# Tuning a helical minibinder against a Shewanella RimI-like enzyme

The surface this binder covers is a patchwork of helices, strands and loops on a ribosomal protein S18 acetylase RimI-like enzyme from Shewanella, with greasy side chains lying close to charged ones. The binder, 94 residues long, meets it with two helices.

Target sequence, possibly one domain of the protein: MLIRRMTAADVDAVSAVCMRSFSKTVAASLPPAGVQTFATVAAATAFLQRLQQGSIILVATDAAHITGVIELSAANHVVMFFVDPDFQLQGIGKQLLKTVLQYATAKEVTVNASLYSVPVYRKAGFECHGEVAEKAGLIYQPMVMHR

Starting binder: RRRRRDDDDDDDDDAAEIIRMLRRLIAFLDRLLRKGRLGEFSGLFEQIIKNSREFIEDFADDNEELGEEAWELLEELEEKFGEYRRRRRRRRRQ

The two are predicted to dock like this:
Amino acid sequence: MLIRRMTAADVDAVSAVCMRSFSKTVAASLPPAGVQTFATVAAATAFLQRLQQGSIILVATDAAHITGVIELSAANHVVMFFVDPDFQLQGIGKQLLKTVLQYATAKEVTVNASLYSVPVYRKAGFECHGEVAEKAGLIYQPMVMHR
Amino acid sequence: RRRRRDDDDDDDDDAAEIIRMLRRLIAFLDRLLRKGRLGEFSGLFEQIIKNSREFIEDFADDNEELGEEAWELLEELEEKFGEYRRRRRRRRRQ
Repeated sequence: MLIRRMTAADVDAVSAVCMRSFSKTVAASLPPAGVQTFATVAAATAFLQRLQQGSIILVATDAAHITGVIELSAANHVVMFFVDPDFQLQGIGKQLLKTVLQYATAKEVTVNASLYSVPVYRKAGFECHGEVAEKAGLIYQPMVMHR
Repeated sequence: RRRRRDDDDDDDDDAAEIIRMLRRLIAFLDRLLRKGRLGEFSGLFEQIIKNSREFIEDFADDNEELGEEAWELLEELEEKFGEYRRRRRRRRRQ
């Protein structure tokens, strides 16, 4: 497994990993607006725009296959964090998160975690900050890490 | 740094996480009820209840105290959600 920066050539594969993971885990439990909101944020063009705007976007690879992605914005907010469902339980998520946090430039790093990802973030040092909330059909737990 | 001793410690950490999440979800359900918006998220709570039951079944025999607390919280969530569904069904029939 190799972790590296995402390039423009990767964006279609990265978007596909996010959409596949989302479709297998949460899509059926959300209202249609939430599914559409996620599709907008995970679109290949959206990834490219955020890359060009200064996001740090890392991919995990196994040979030519992209197995995971994580994005840290310039505001030190974790924006996207997905591991290919066929490659889970191999420590890919832990390594992606550890690596991207090395790029953080502030004392605090934030995330709006899906409910099922909260334990992953807690094990990495994030703690819940506020209550479970909803916006545009997506449901999340705000969390913060103090560096 | 947290250090693993054996499988029982991992189960305790996971059990504590589900307990904390169930408490937050009960509070979220209550807020949705007060706003009249719980119906928008019925699929979410159906999935949460199913997944939580399966997860608790995996650890409850190994840690009775945490298992009992998790089961009590899940039962509370199920009761509130089930009561909502029964009331909505009766109103539609009238």

At the outset, the binder's first helix runs past the target's Lys123, Arg122 and Leu115 to the region around Val132. Its second helix covers the target's Ser29, Pro31, Glu134 and Ile139.

All structures and outcomes here are computed, not measured, with each mutation's effect inferred from a predicted interface. Every mutation is in the binder, and each variant is compared with the parent sequence, the best design up to that point.

## 1. Aspartate 13 to glutamate and glutamate 17 to aspartate

In the first helix, Asp13 has no consistent target contact, while Glu17 rests against the target's Pro119 and Arg122, forming a salt bridge with the arginine. In the presence of both mutations, predicted binding appears enhanced, and both are kept.

Glu13 now reaches the target's Arg122, and the shorter Asp17 retains its own bridge. The extra charge pairing may explain the gain, though neither mutation is tested alone.

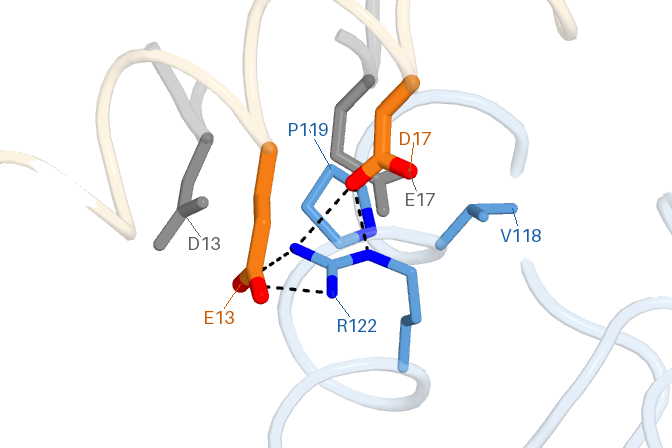
Aspartate 13 to glutamate and glutamate 17 to aspartate near the target's Pro119 and Arg122, with old side chains gray, new ones orange and target residues blue. Each close-up shows one of several predicted models, with close polar atoms joined by dashes; the text follows the consensus of the predictions, so the two can differ.

## 2. Phenylalanine 41 to lysine

Phe41, in the second helix, lies against the target's Pro31, Glu134 and Ile139. Applied to this binder, lysine is predicted to be detrimental, so Phe41 stays.

Lys41 forms a salt bridge with the target's Glu134, but the binder's Arg37 loses its own, and position 41 lets go of the proline and isoleucine. Despite new contacts elsewhere along the helix, a relocated salt bridge seems poor payment for that hydrophobic packing.

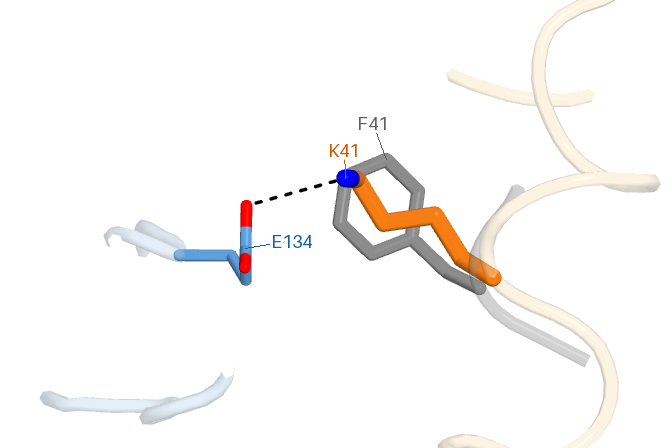
Phenylalanine 41 to lysine by the target's Glu134, with the old binder laid onto the new pose.

## 3. Glutamine 47 to histidine

Gln47, further along the second helix, only grazes the target's Ser29. Given histidine here, the variant is expected to surpass the parent sequence, and it takes over that role.

His47 settles against that serine. Its flat, polar ring probably offers a firmer surface than flexible glutamine does.

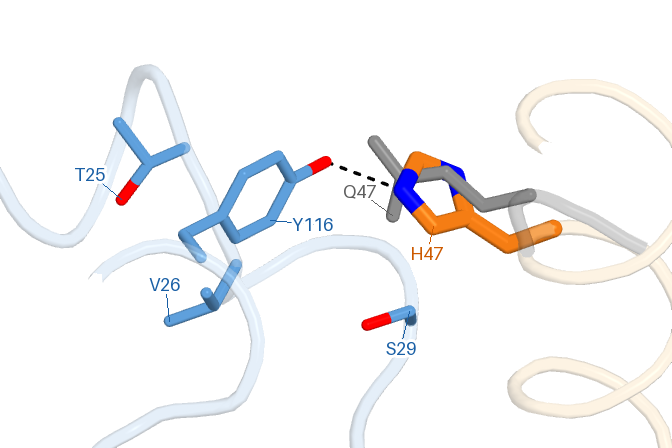
Glutamine 47 to histidine among the target's Thr25, Val26, Ser29 and Tyr116.

## 4. Phenylalanine 41 to tyrosine

This mutation adds a hydroxyl to the ring that covers the target's Pro31, Glu134 and Ile139. When it is introduced, the modelled complex is much weaker, and the variant is dropped.

Tyr41 keeps those neighbours and hydrogen-bonds to the glutamate. However, the binder's Met21 loses the target's Leu115 and Val118, and the binder's His47 leaves the target's Ser29. Accommodating the hydroxyl may unsettle both helices.

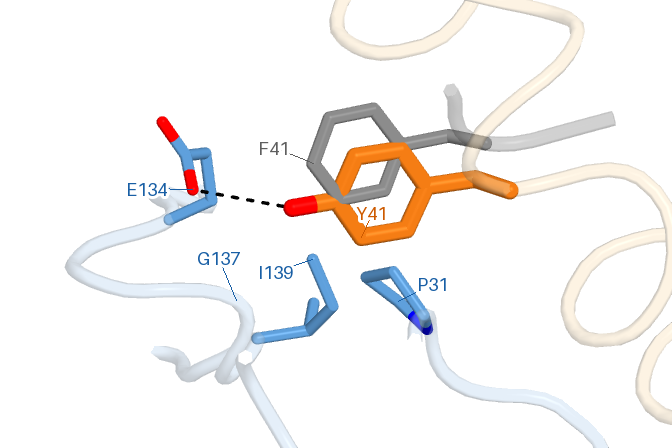
Phenylalanine 41 to tyrosine beside the target's Pro31, Glu134 and Ile139.

## 5. Arginine 31 to asparagine and leucine 44 to asparagine

Arg31, in the first helix, forms a salt bridge with the target's Glu131 and a hydrogen bond to its Val132 backbone. Leu44, in the second, touches the target's Ile139 and Ser29, bonding to the serine backbone to backbone. With both mutations, predicted binding appears greatly diminished, and neither is kept.

The binder can no longer be placed reliably. Asparagine lacks arginine's charge and leucine's greasy surface, and either loss could be responsible.

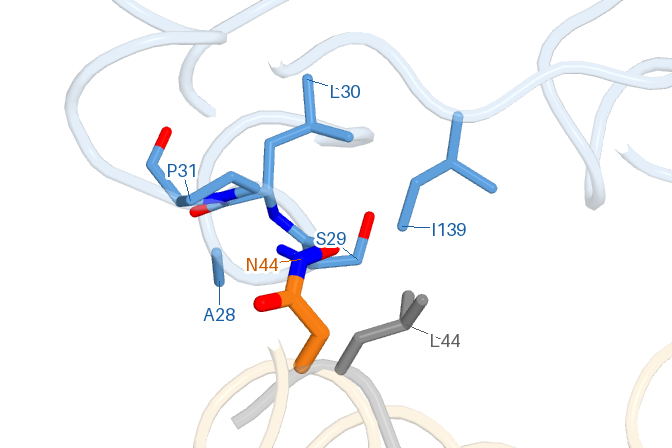
Leucine 44 to asparagine near the target's Ser29, Leu30 and Ile139.

## 6. Glutamate 40 to alanine

Glu40, in the second helix, just brushes the target's Pro31. Alanine here is predicted to be strongly detrimental, so the glutamate remains.

No dependable binding arrangement emerges. The original contact is too slight to explain this.

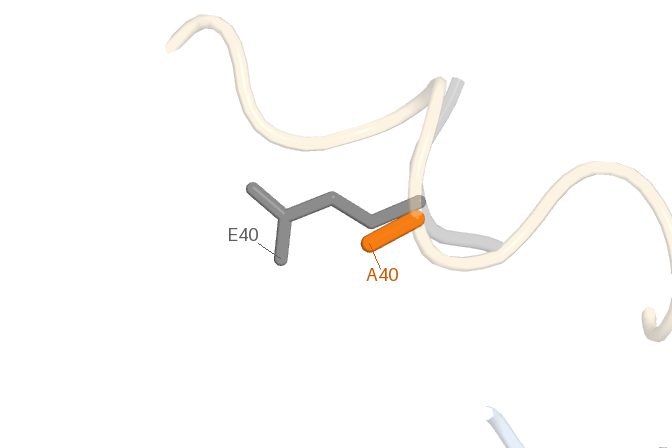
Glutamate 40 to alanine, with no target residue close enough to be drawn.

## 7. Methionine 21 to isoleucine

Met21 extends from the first helix onto the target's Leu115 and Val118. With isoleucine, the variant is expected to fall short of the parent sequence and is set aside.

Ile21 only skims those residues and the target's Pro119, while the binder's Leu44 loses its backbone bond to the target's Ser29. Isoleucine branches right beside the backbone, which may be the wrong shape for this spot.

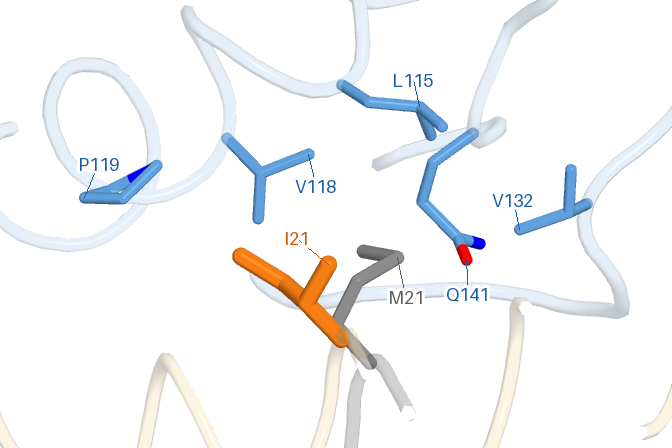
Methionine 21 to isoleucine near the target's Leu115, Val118 and Pro119.

## 8. Arginine 37 to asparagine

Arg37, in the second helix, makes a salt bridge with the target's Glu134. When asparagine is introduced, the computed complex is weaker, and Arg37 is retained.

Short, neutral Asn37 finds no lasting partner, so the lost bridge is the likely cost. Elsewhere, the binder's His47 gains the target's Tyr116, while the binder's Met21 loses the target's Val118.

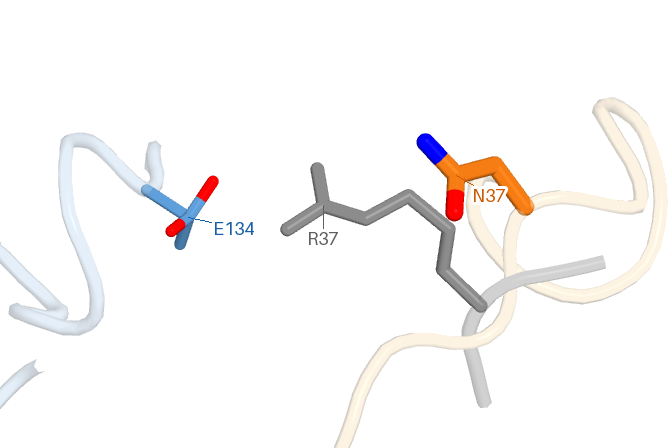
Arginine 37 to asparagine opposite the target's Glu134.

## 9. Phenylalanine 28 to leucine

Phe28, in the first helix, spreads across the target's Val132, Ala133, Glu134 and Ile139. In the presence of leucine, predicted binding appears diminished, and the parent sequence stands.

Leu28 holds only the isoleucine, and the binder's Met21 and His47 also lose packing. Hydrophobicity alone seems insufficient here without the breadth of a ring.

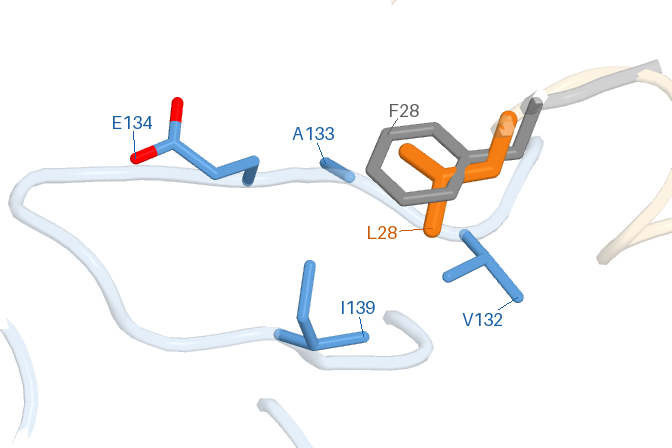
Phenylalanine 28 to leucine over the target's Val132, Ala133, Glu134 and Ile139.

## 10. Leucine 44 to tyrosine

Leu44 sits against the target's Ile139 and Ser29, with a backbone hydrogen bond to the latter. Applied to this binder, tyrosine is predicted to be highly beneficial, and it joins the parent sequence.

Tyr44 keeps the isoleucine and reaches the target's Val26 and Leu30, while the binder's Asn51 comes to rest on the target's Tyr116. The larger ring probably fills hydrophobic space that leucine leaves open, outweighing the loss of the target's Val118 by the binder's Met21.

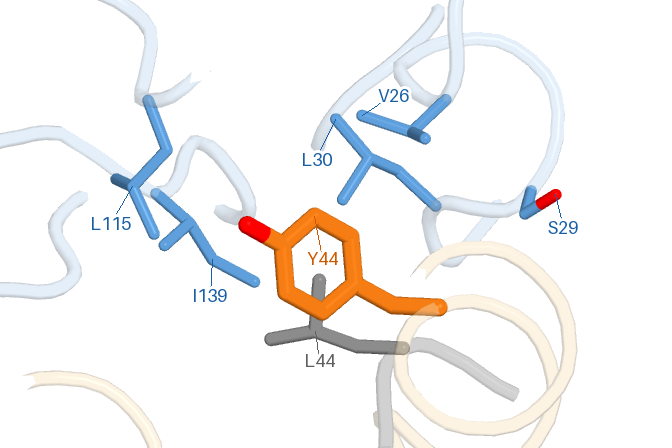
Leucine 44 to tyrosine among the target's Val26, Ser29, Leu30 and Ile139.

## 11. Arginine 37 to alanine and phenylalanine 41 to methionine

Arg37 pairs with the target's Glu134, while Phe41 covers that glutamate and the target's Pro31 and Ile139. Given both mutations, the variant is expected to fall far short of the parent sequence and is discarded.

Met41 keeps the same neighbours, but Ala37 makes no stable contact and the binder shifts position. Its His47 gains hydrogen bonds to the target's Tyr116 and Thr25 backbone, while its Arg24 leaves the target's Val132. The missing bridge and missing ring may both contribute.

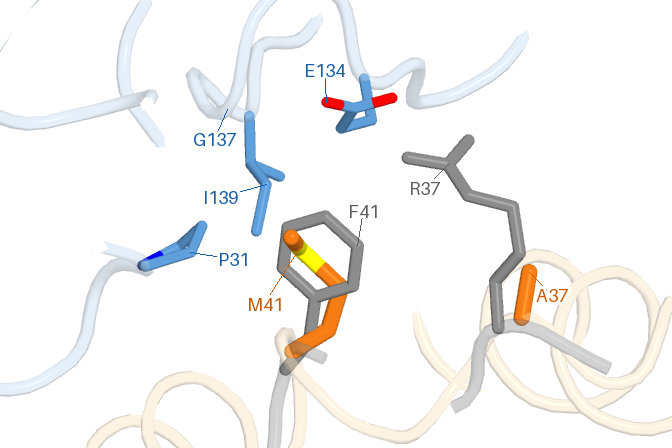
Arginine 37 to alanine and phenylalanine 41 to methionine near the target's Pro31, Glu134 and Ile139.

## 12. Phenylalanine 55 to leucine

Phe55, far along the second helix, has no regular contact with the target. When leucine is introduced, the modelled complex is tighter, and the mutation is carried forward.

Leu55 leans on the target's Tyr116, and the binder's Asn51 gains the target's Val26. The smaller side chain may let this part of the helix nestle closer.

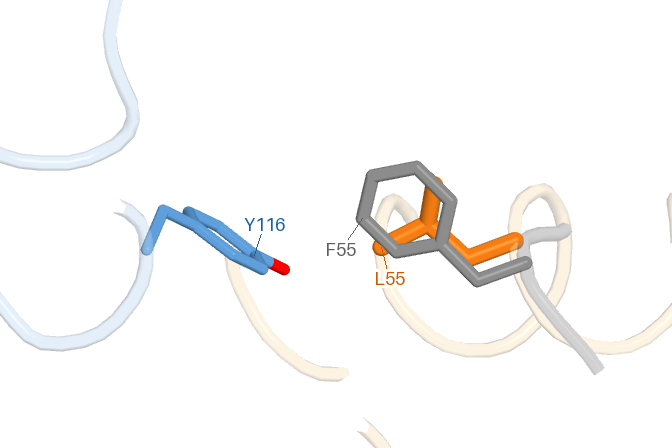
Phenylalanine 55 to leucine next to the target's Tyr116.

## 13. Phenylalanine 41 to tyrosine

In the current parent sequence, Phe41 touches the target's Leu30, Pro31, Glu134, Gly137 and Ile139. With tyrosine in this setting, predicted binding appears diminished, so phenylalanine stays.

Tyr41 again hydrogen-bonds to the glutamate, but it and the binder's Tyr44 both lose the target's Leu30. The binder's His47 also loses a hydrogen bond to the target's Ser29. As before, the new bond seems to come at the expense of the surrounding fit.

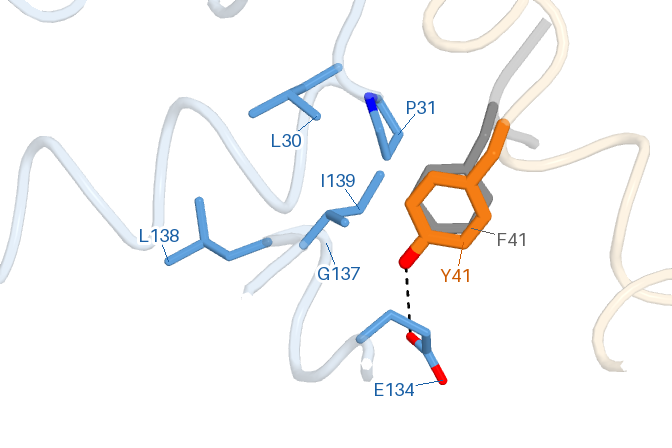
Phenylalanine 41 to tyrosine amid the target's Leu30, Pro31, Glu134, Gly137 and Ile139.

## 14. Glycine 43 to lysine

Gly43, in the second helix, makes only glancing contact with the target's Ser29. Lysine here is predicted to be detrimental and is not adopted.

Lys43 lies against that serine, and new contacts appear elsewhere. Yet the binder's Phe28, Phe41 and Tyr44 lose the target's Ala133, Leu30 and Val26, respectively. The added bulk may nudge these rings out of place.

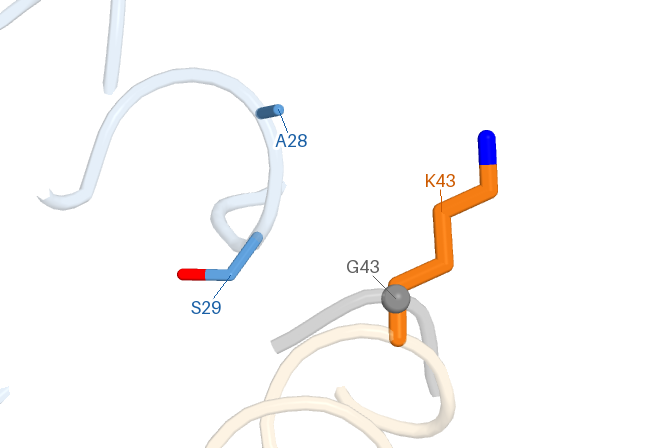
Glycine 43 to lysine beside the target's Ala28 and Ser29.

## 15. Phenylalanine 28 to glutamate

Phe28 still spans the target's Val132, Ala133, Glu134 and Ile139. Given glutamate, the variant is expected to trail the parent sequence by a wide margin and goes no further.

The prediction finds no convincing placement for the binder. Losing the ring probably hurts, as would putting a negative charge on a largely nonpolar patch beside the target's Glu134.

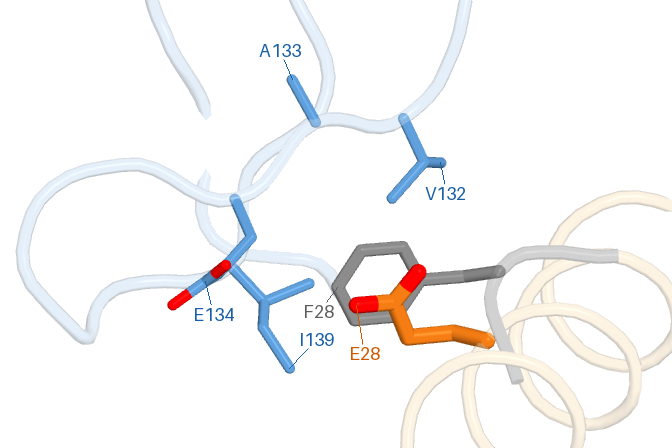
Phenylalanine 28 to glutamate by the target's Val132, Ala133, Glu134 and Ile139.

## 16. Methionine 21 to leucine

Met21 now rests on the target's Leu115 and Tyr116. When leucine is introduced, the computed complex is about as tight, and the parent sequence is unchanged.

Leu21 keeps both partners. It branches further from the backbone than isoleucine, which may make it a closer stand-in for methionine.

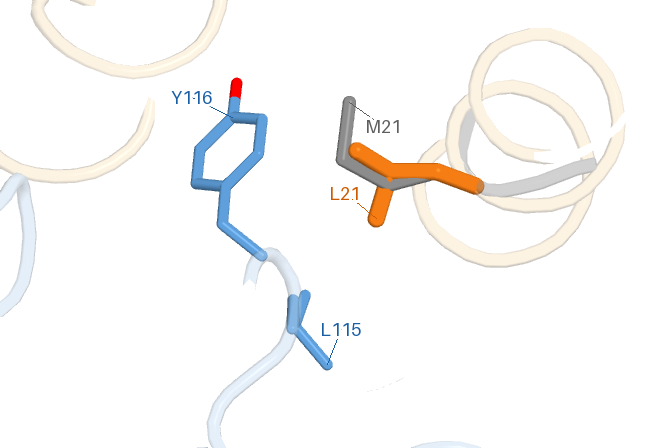
Methionine 21 to leucine against the target's Leu115 and Tyr116.

## 17. Asparagine 51 to serine

Asn51, in the second helix, contacts the target's Val26 and Tyr116. In the presence of serine, predicted binding appears essentially unaffected, so Asn51 remains.

Ser51 touches only the tyrosine, which gains hydrogen bonds to the binder's backbone at Ile48 and Ser52. The binder's Phe28 loses the target's Ala133, and these gains and losses plausibly cancel.

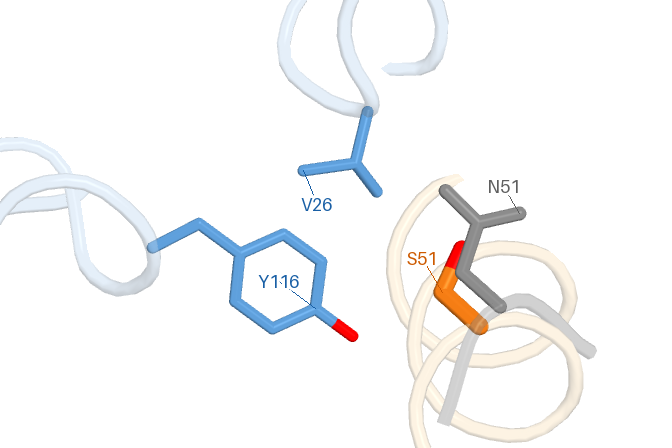
Asparagine 51 to serine near the target's Val26 and Tyr116.

## 18. Methionine 21 to tyrosine

Here an aromatic ring replaces the flexible chain touching the target's Leu115 and Tyr116. Applied to this binder, the mutation is predicted to be strongly detrimental, and it is left behind.

Tyr21 retains only the leucine, and the binder's Phe28, Phe41 and Tyr44 each lose some packing. The ring is probably too bulky, disturbing the fit of both helices.

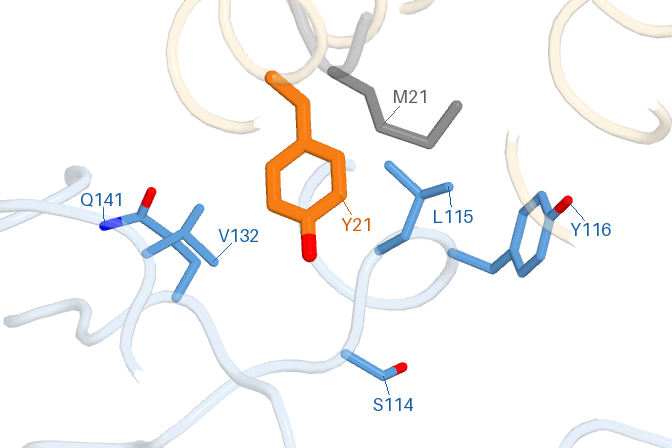
Methionine 21 to tyrosine among the target's Leu115, Tyr116, Val132 and Gln141.

## What this target wants from a binder

The best design is variant 12, carrying Glu13, Asp17, Tyr44, His47 and Leu55. Its interface is modelled with confidence, and it is predicted to bind far better than the starting binder.

Final sequence: RRRRRDDDDDDDEDAADIIRMLRRLIAFLDRLLRKGRLGEFSGYFEHIIKNSRELIEDFADDNEELGEEAWELLEELEEKFGEYRRRRRRRRRQ

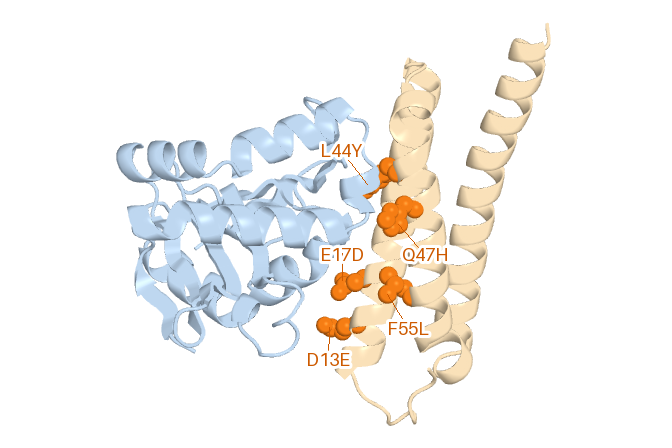
The whole final complex, with the target pale blue, the binder pale orange and side chains that differ from the start as orange spheres.

The predictions favor an aromatic core around the target's Ile139: phenylalanine at binder positions 28 and 41, and tyrosine at 44, reaching the target's Val26 and Leu30. Beside the target's Leu115 and Tyr116, they prefer medium-sized hydrophobic side chains, with methionine or leucine at binder position 21 and leucine at 55. Histidine suits position 47, facing the target's Ser29, while 51 accepts asparagine or serine.

Complementary charges surround this core. Acids at binder positions 13, 14 and 17 meet the target's Arg122 and Lys123, and arginines at 31 and 37 meet its Glu131 and Glu134. Of these, only Arg37 is tested alone.

The predictions argue against shrinking or charging the ring at binder position 28, adding a charge or hydroxyl at 41, and placing isoleucine or tyrosine at 21. They also favor keeping Gly43 and, for unclear reasons, Glu40. On this surface, a new hydrogen bond or salt bridge seems a poor trade when it disturbs the hydrophobic fit.